Changing a nanobody against a Flavobacterium DUF4833 protein

The target is a DUF4833 domain-containing protein from Flavobacterium.

Target sequence: MAQKDCNAYRNGKFKLVDAASKTTYLIERKGKLQTESIVGTSDKLDFIVNWIDDCTYSLTPTPKTQEFLKSDLVVYTKIIGINAKELVLVTYIKDVPNSEIEMKVQIID

Starting nanobody, numbered sequentially rather than by an antibody scheme: QVQLQESGGGLVQAGGSLRLSCAASGTIGRINVMGWYRQAPGKEREFVATINWDGRTKYADSVKGRFTISRDNAKNTVYLQMNSLKPEDTAVYYCAVAEFTRFAPSYPSLYWGQGTQVTVSS

Computed backbone of the complex, before any changes:
Amino acid sequence: MAQKDCNAYRNGKFKLVDAASKTTYLIERKGKLQTESIVGTSDKLDFIVNWIDDCTYSLTPTPKTQEFLKSDLVVYTKIIGINAKELVLVTYIKDVPNSEIEMKVQIID
Amino acid sequence: QVQLQESGGGLVQAGGSLRLSCAASGTIGRINVMGWYRQAPGKEREFVATINWDGRTKYADSVKGRFTISRDNAKNTVYLQMNSLKPEDTAVYYCAVAEFTRFAPSYPSLYWGQGTQVTVSS
Repeated sequence: MAQKDCNAYRNGKFKLVDAASKTTYLIERKGKLQTESIVGTSDKLDFIVNWIDDCTYSLTPTPKTQEFLKSDLVVYTKIIGINAKELVLVTYIKDVPNSEIEMKVQIID
Repeated sequence: QVQLQESGGGLVQAGGSLRLSCAASGTIGRINVMGWYRQAPGKEREFVATINWDGRTKYADSVKGRFTISRDNAKNTVYLQMNSLKPEDTAVYYCAVAEFTRFAPSYPSLYWGQGTQVTVSS
């Protein structure tokens, strides 16, 4: 298990391309803040990051993001795979058993 | 937005069968996980079954072998076939859907149905 490799990604810039909609998402994690945005728009949403262990963190929407999304869910994310170009992530919703969702993000540093 | 409409609940004798349906409407194709949860009076909501986008299923131990979750991609509908029903299965059954939000892919949206009552008499 690459526990120390997860620590390298406590900060970073990542990209996700949704092929169906042709939408490119940018994800920037810097300190205790993760900002997510859509390339080509001015929309940005902020989340508070809290690391649980080397490979697991939670996202809590800021008050502004809560108002926009109409959600205050706490979401946990575990890094389960790392290669030269990608992170494989599992996201789950607090208090909703078996809510795991897998996703891949490109590392753009 | 996704809206969920459950159907198929009702009163049935022990040993009987029911089939629950949950139709998802709205933005379709971003749904990653669909599932069923249930809540009996005075108890916490508990997991029953889920089906992922790739068809993988998971079941609570209490229903394994008796309940089958399935989906119809063309209708964006999830089903719960409940066989060999027991009085202990009496509960309100809730459909749930988790999908990527189109604004923040790391933060999924969670939608719940209104619930459908299943009552199993002995």

Every structure and binding outcome here is a computed prediction, with nothing measured.

The first mutant changes the binder's Ala104 to Tyr in CDR3, and is expected to make little difference. The ring keeps alanine's contact with target Glu36 but trades target Phe47 for Ile38 and Leu45, apparently an even exchange. The starting nanobody remains the working design.

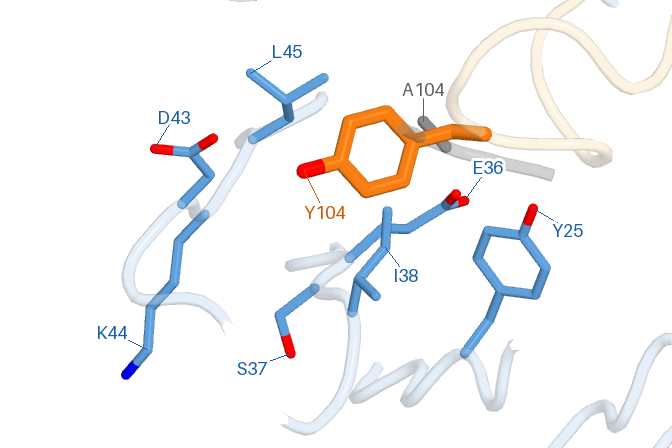
Ala104 to Tyr near target Glu36, Ile38 and Leu45, with the old side chain gray, the new one orange and target residues blue. Dashes in these pictures mark polar contacts in a single prediction; the description keeps to bonds found in a majority of the models.

Changing Lys58 to Glu in CDR2 is expected to help. A salt bridge to target Glu100 gives way to contact with target Pro97, while binder Val33, Thr50 and Phe103 gain contacts. The nanobody may settle into a fit worth more than the lost charge pair. Glu58 joins the working design.

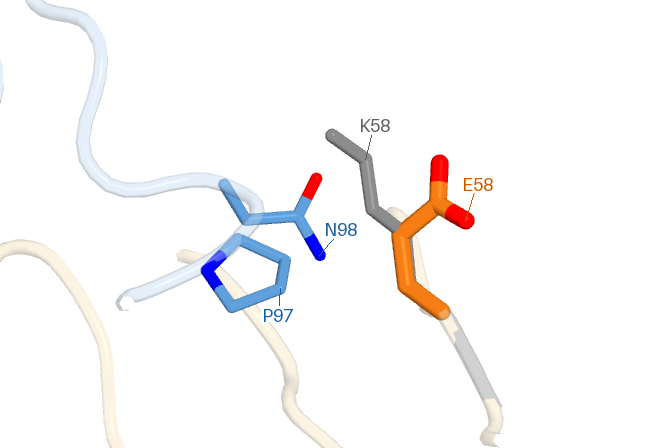
Lys58 to Glu near target Pro97 and Asn98, with the old binder laid onto the new pose.

Pairing Glu58 to Trp with Phe100 to Leu in CDR3 is predicted to be about neutral. Trp58 still meets target Pro97, and Leu100 still meets target Ile101. Position 58 may not need a negative charge, though the changes could mask each other. Neither is kept.

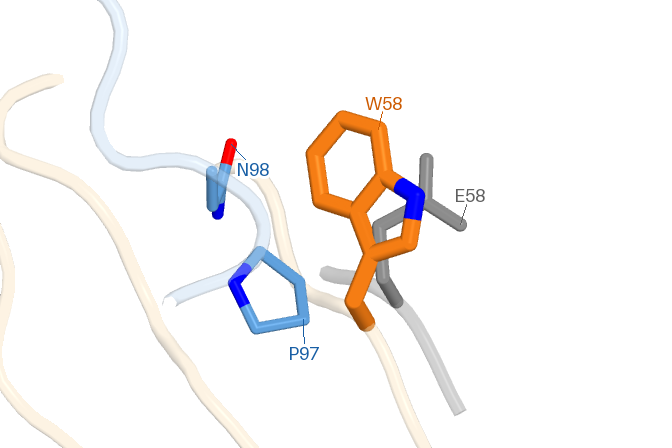
Glu58 to Trp beside target Pro97 and Asn98.

Tyr107 to Trp, in CDR3, is expected to hurt badly. Tyrosine nestles among target Phe47, Pro61, Leu69, Leu73 and Val75, hydrogen bonding to Ser71 and the Leu73 backbone. Tryptophan occupies the same pocket but loses the Ser71 bond, and binder Thr50 parts from target Pro97. The larger ring may shift how the nanobody sits, and Tyr107 stays.

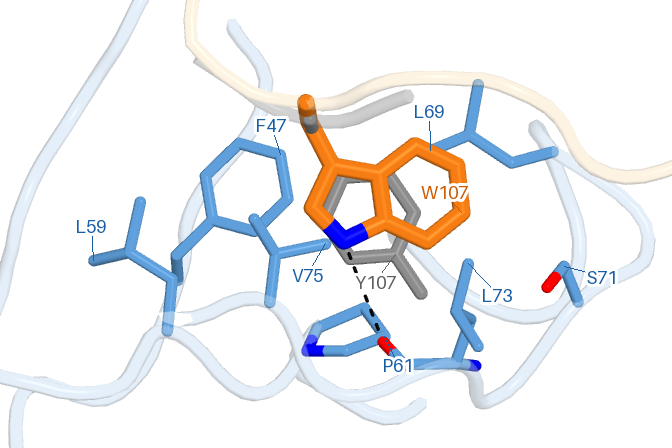
Tyr107 to Trp among target Phe47, Leu69, Ser71 and Leu73.

Replacing Ala104 with Ser is expected to help. Where alanine simply rests against target Glu36 and Phe47, serine hydrogen bonds to Glu36, and a small hydroxyl plausibly suits that carboxylate. Binder Ser106 loses its backbone bond to Glu36, but binder Trp53 and Pro105 reach target Ile101 and Leu16, respectively. Ser104 is carried forward.

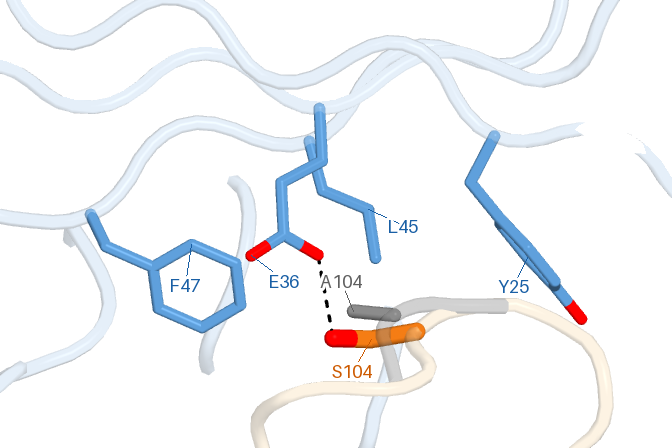
Ala104 to Ser near target Glu36, Leu45 and Phe47.

The next mutant changes Leu110 to Phe in CDR3, which is expected to hurt greatly. The ring keeps leucine's contact with target Leu73 and adds Val96, while binder Gln1 leaves target Lys70. These contacts do not explain so large a setback. Leucine is retained.

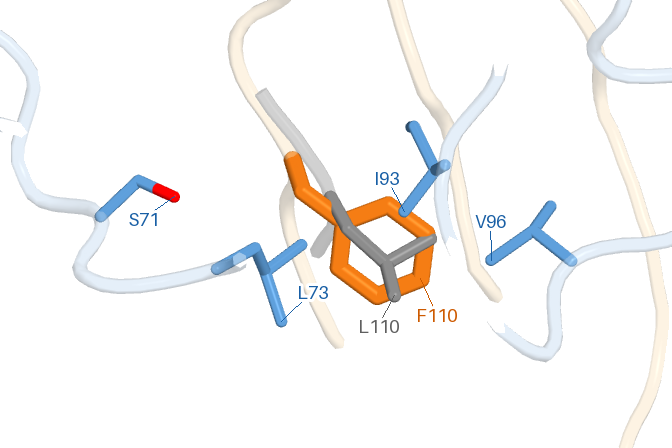
Leu110 to Phe near target Leu73, Ile93 and Val96.

In CDR2, Thr50 to Trp is expected to hurt severely. Threonine hydrogen bonds to a target loop at Asn98 and the Pro97 backbone. Tryptophan substitutes a nonpolar contact with target Val96, and binder Asn32 and Val33 lose hold of target Ser99. Its bulk probably disturbs the fit along this loop, and the change is dropped.

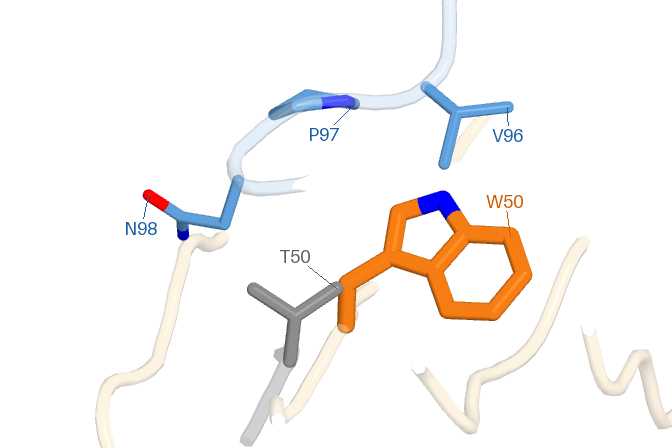
Thr50 to Trp beside target Val96, Pro97 and Asn98.

Together, Phe103 to Ser and Ser104 to Asp in CDR3 are expected to hurt a great deal. Position 103 gives up its aromatic contact with target Phe68 and only grazes target Tyr25 and Ile38. Asp104 puts a negative charge beside target Glu36 in place of a hydrogen bond. Either lost packing or repulsion could be responsible, and neither change is kept.

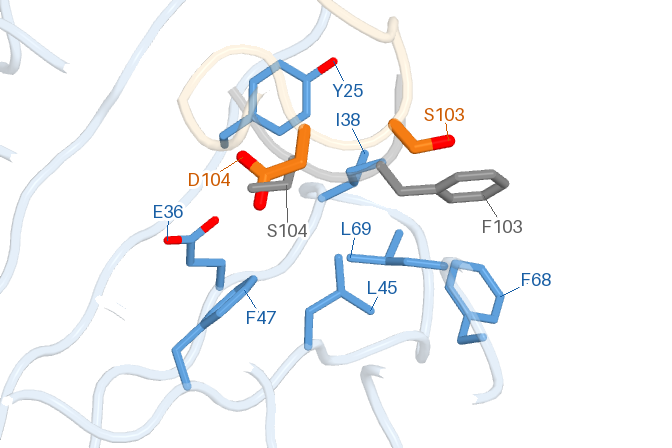
Phe103 to Ser and Ser104 to Asp near target Glu36, Leu45 and Phe68.

Changing Thr50 to Tyr is expected to hurt sharply. The ring lies against target Asn98 without threonine's hydrogen bonds, and contacts with target Ser99 disappear again, despite gains elsewhere. As with tryptophan, an aromatic ring seems too large here. The working design keeps Thr50.

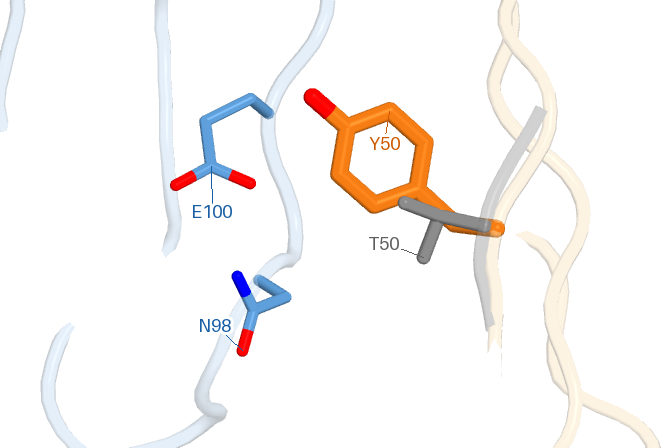
Thr50 to Tyr near target Asn98 and Glu100, with the old binder laid onto the new pose.

Arg30 to Trp, in CDR1, is expected to hurt. Arginine forms a salt bridge with target Asp18, whereas tryptophan can only lean against it. Losing that charge pair is a likely cost, although other contacts also rearrange. Arg30 stays.

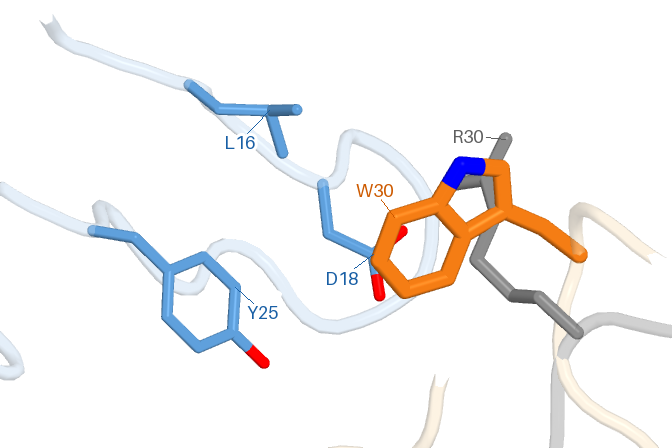
Arg30 to Trp near target Leu16, Asp18 and Tyr25, with the old binder laid onto the new pose.

In CDR3, changing Ser106 to Lys is expected to hurt. The hydrogen bond to target Glu36 becomes a salt bridge, and the longer chain reaches target Thr91 and Met103. However, binder Tyr107 loses its bond to target Ser71, suggesting that lysine fits at its neighbor's expense. Serine is retained.

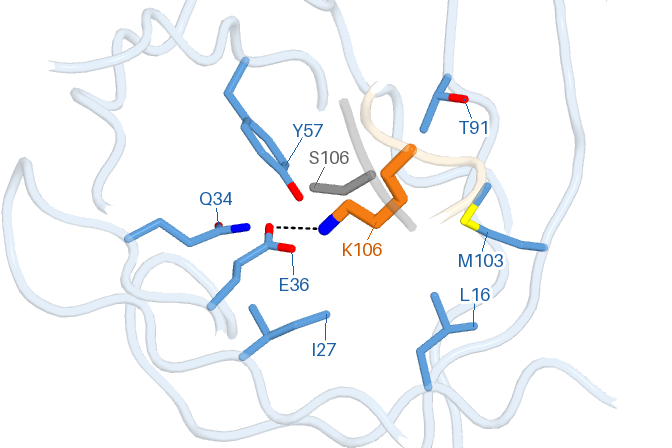
Ser106 to Lys near target Glu36, Thr91 and Met103.

Tyr107 to Gly is expected to hurt heavily. Without a side chain, the position merely brushes target Phe47 and Leu69, and the hydrogen bonds to target Ser71 and Leu73 vanish. Emptying this largely hydrophobic pocket is the probable cause. The mutant is set aside.

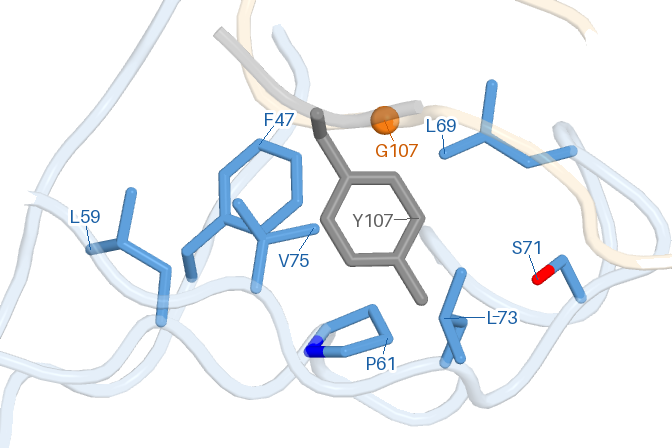
Tyr107 to Gly among target Phe47, Leu69, Ser71 and Leu73.

Another mutant changes Val33 to Ala in CDR1, which is expected to hurt badly. Valine sits against target Asn98 and Ser99, while alanine scarcely reaches Asn98. Binder Asn32 also loses its bond to the Ser99 backbone, so valine may help seat this target loop. Val33 stays.

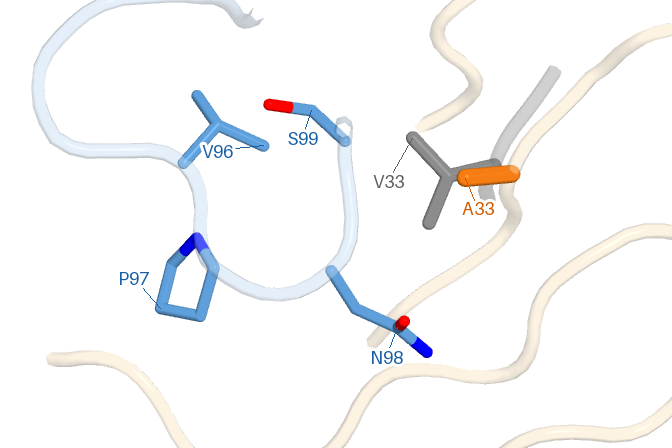
Val33 to Ala beside target Val96, Pro97, Asn98 and Ser99.

Changing Phe100 to Tyr is expected to help. The ring remains against target Ile101, and its new hydroxyl hydrogen bonds to target Thr91. The benefit likely comes from adding a polar partner while preserving the ring's packing. Tyr100 enters the working design.

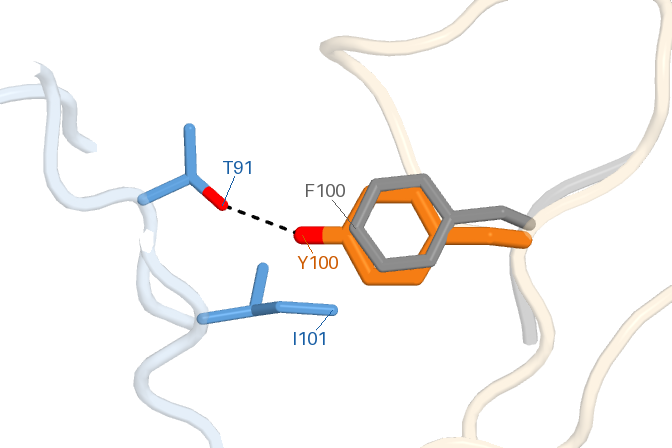
Phe100 to Tyr beside target Thr91 and Ile101.

Arg102 to Leu, in CDR3, is expected to hurt. Both residues bond to target Tyr25 through their backbone, so the contacts leave the result unexplained. A charged side chain may suit this spot near target Asp43 better than a greasy one. Arginine is kept.

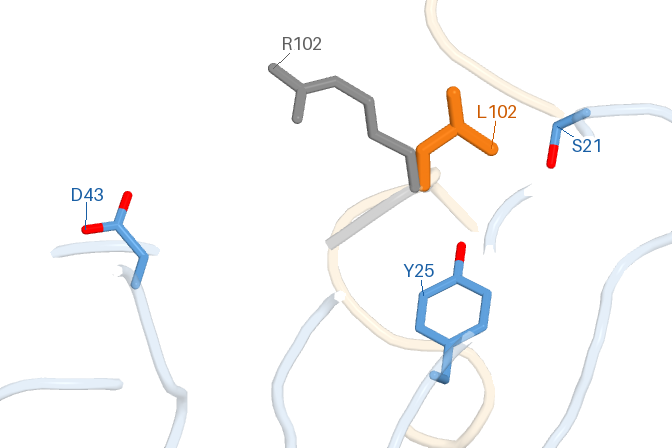
Arg102 to Leu near target Ser21, Tyr25 and Asp43.

Combining Val33 to Lys with Tyr107 to Ile is expected to hurt severely. Lys33 bonds to the target backbone at Asn98 and Glu100, but binder Asn32 and Thr50 lose their bonds to that loop's backbone. Ile107 touches target Phe47, Leu59 and Val75 yet cannot make tyrosine's hydrogen bonds. The effects cannot be separated, and both changes are dropped.

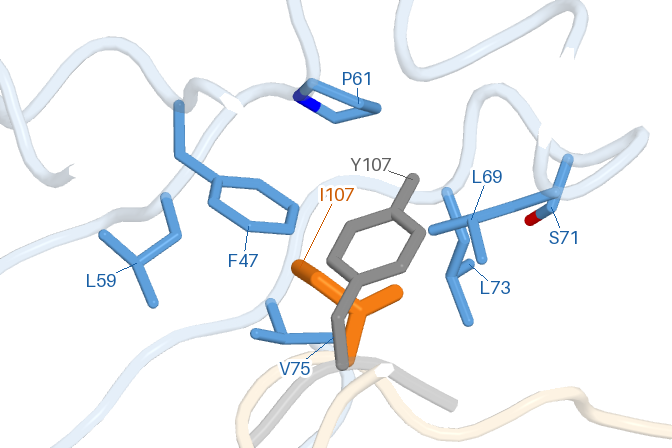
Tyr107 to Ile among target Phe47, Leu59, Ser71 and Val75.

Trp53 to Tyr in CDR2 and Ser109 to Leu in CDR3 are jointly expected to help. Position 53 has no lasting target contact just before or after the change, while Leu109 reaches target Leu69, which serine does not. Binder Arg56 also gains a hydrogen bond to target Asn98. The leucine pairing is a plausible contributor, but neither change is tested alone. Both are carried forward.

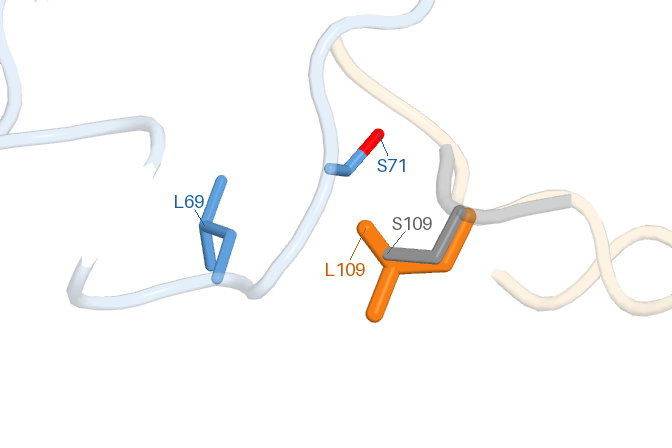
Ser109 to Leu beside target Leu69 and Ser71.

With Arg102 changed to Lys, predicted binding is about the same. The backbone bond to target Tyr25 persists. Set beside the leucine result, this suggests that a long, positive side chain matters more than arginine's exact shape. The working design is unchanged.

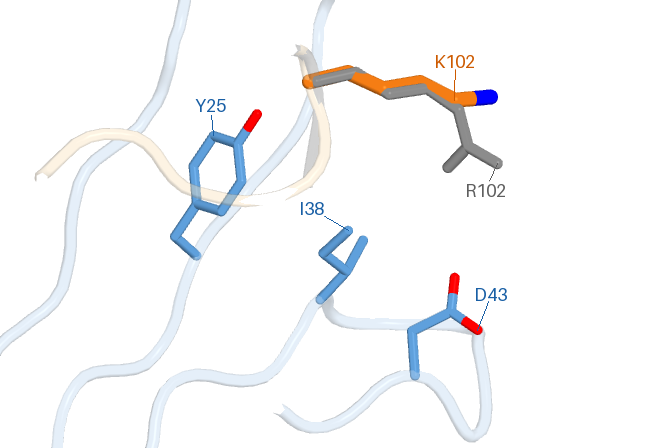
Arg102 to Lys near target Tyr25, Ile38 and Asp43.

Asn32 to Asp, in CDR1, is expected neither to help nor to hurt. Contact with target Ile101 survives while the bond to the target's Ser99 backbone goes, suggesting that this bond alone contributes little. Asn32 stays.

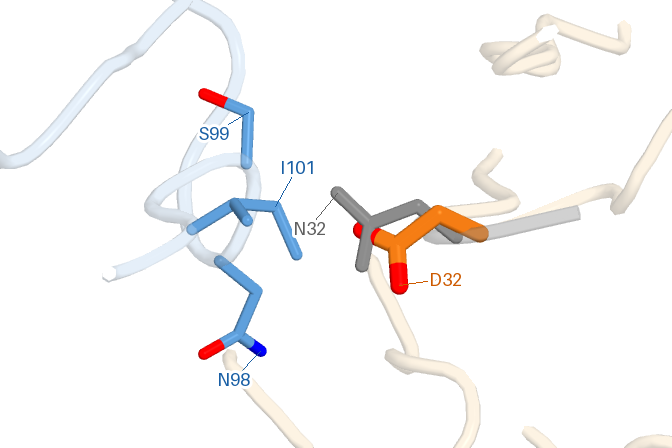
Asn32 to Asp near target Asn98, Ser99 and Ile101.

The best design overall carries Lys58 to Glu, Ala104 to Ser, Phe100 to Tyr, Trp53 to Tyr and Ser109 to Leu. Together these changes are expected to help greatly relative to the start, and the interface is modelled with confidence.

Final sequence: QVQLQESGGGLVQAGGSLRLSCAASGTIGRINVMGWYRQAPGKEREFVATINYDGRTEYADSVKGRFTISRDNAKNTVYLQMNSLKPEDTAVYYCAVAEYTRFSPSYPLLYWGQGTQVTVSS

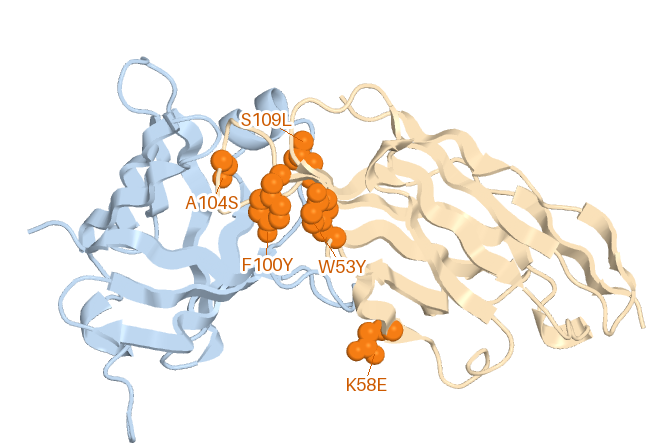
The whole final complex, with the target pale blue, the binder pale orange and side chains that differ from the start as orange spheres.

Against this target, the predictions favor a CDR3 anchored by Tyr107, whose ring fills a hydrophobic pocket while hydrogen bonding to target Ser71 and Leu73. Around it, binder Phe103, Pro108, Leu109 and Leu110 cover nonpolar surface. Small hydroxyl side chains are favored at binder positions 104 and 106, facing target Glu36, along with tyrosine at 100 and positive residues at 30 and 102. Along the target loop from Val96 to Ser99, the preferred binder residues are the compact Val33 and Thr50, with glutamate over lysine at 58.

The predictions argue against aromatic rings at binder positions 50 and 110, lysine at 106, shrinking Val33 and replacing Tyr107. An acid beside target Glu36 is also suspect, though it appears only in a paired change. New contacts look most useful when they leave the pocket and loop contacts intact.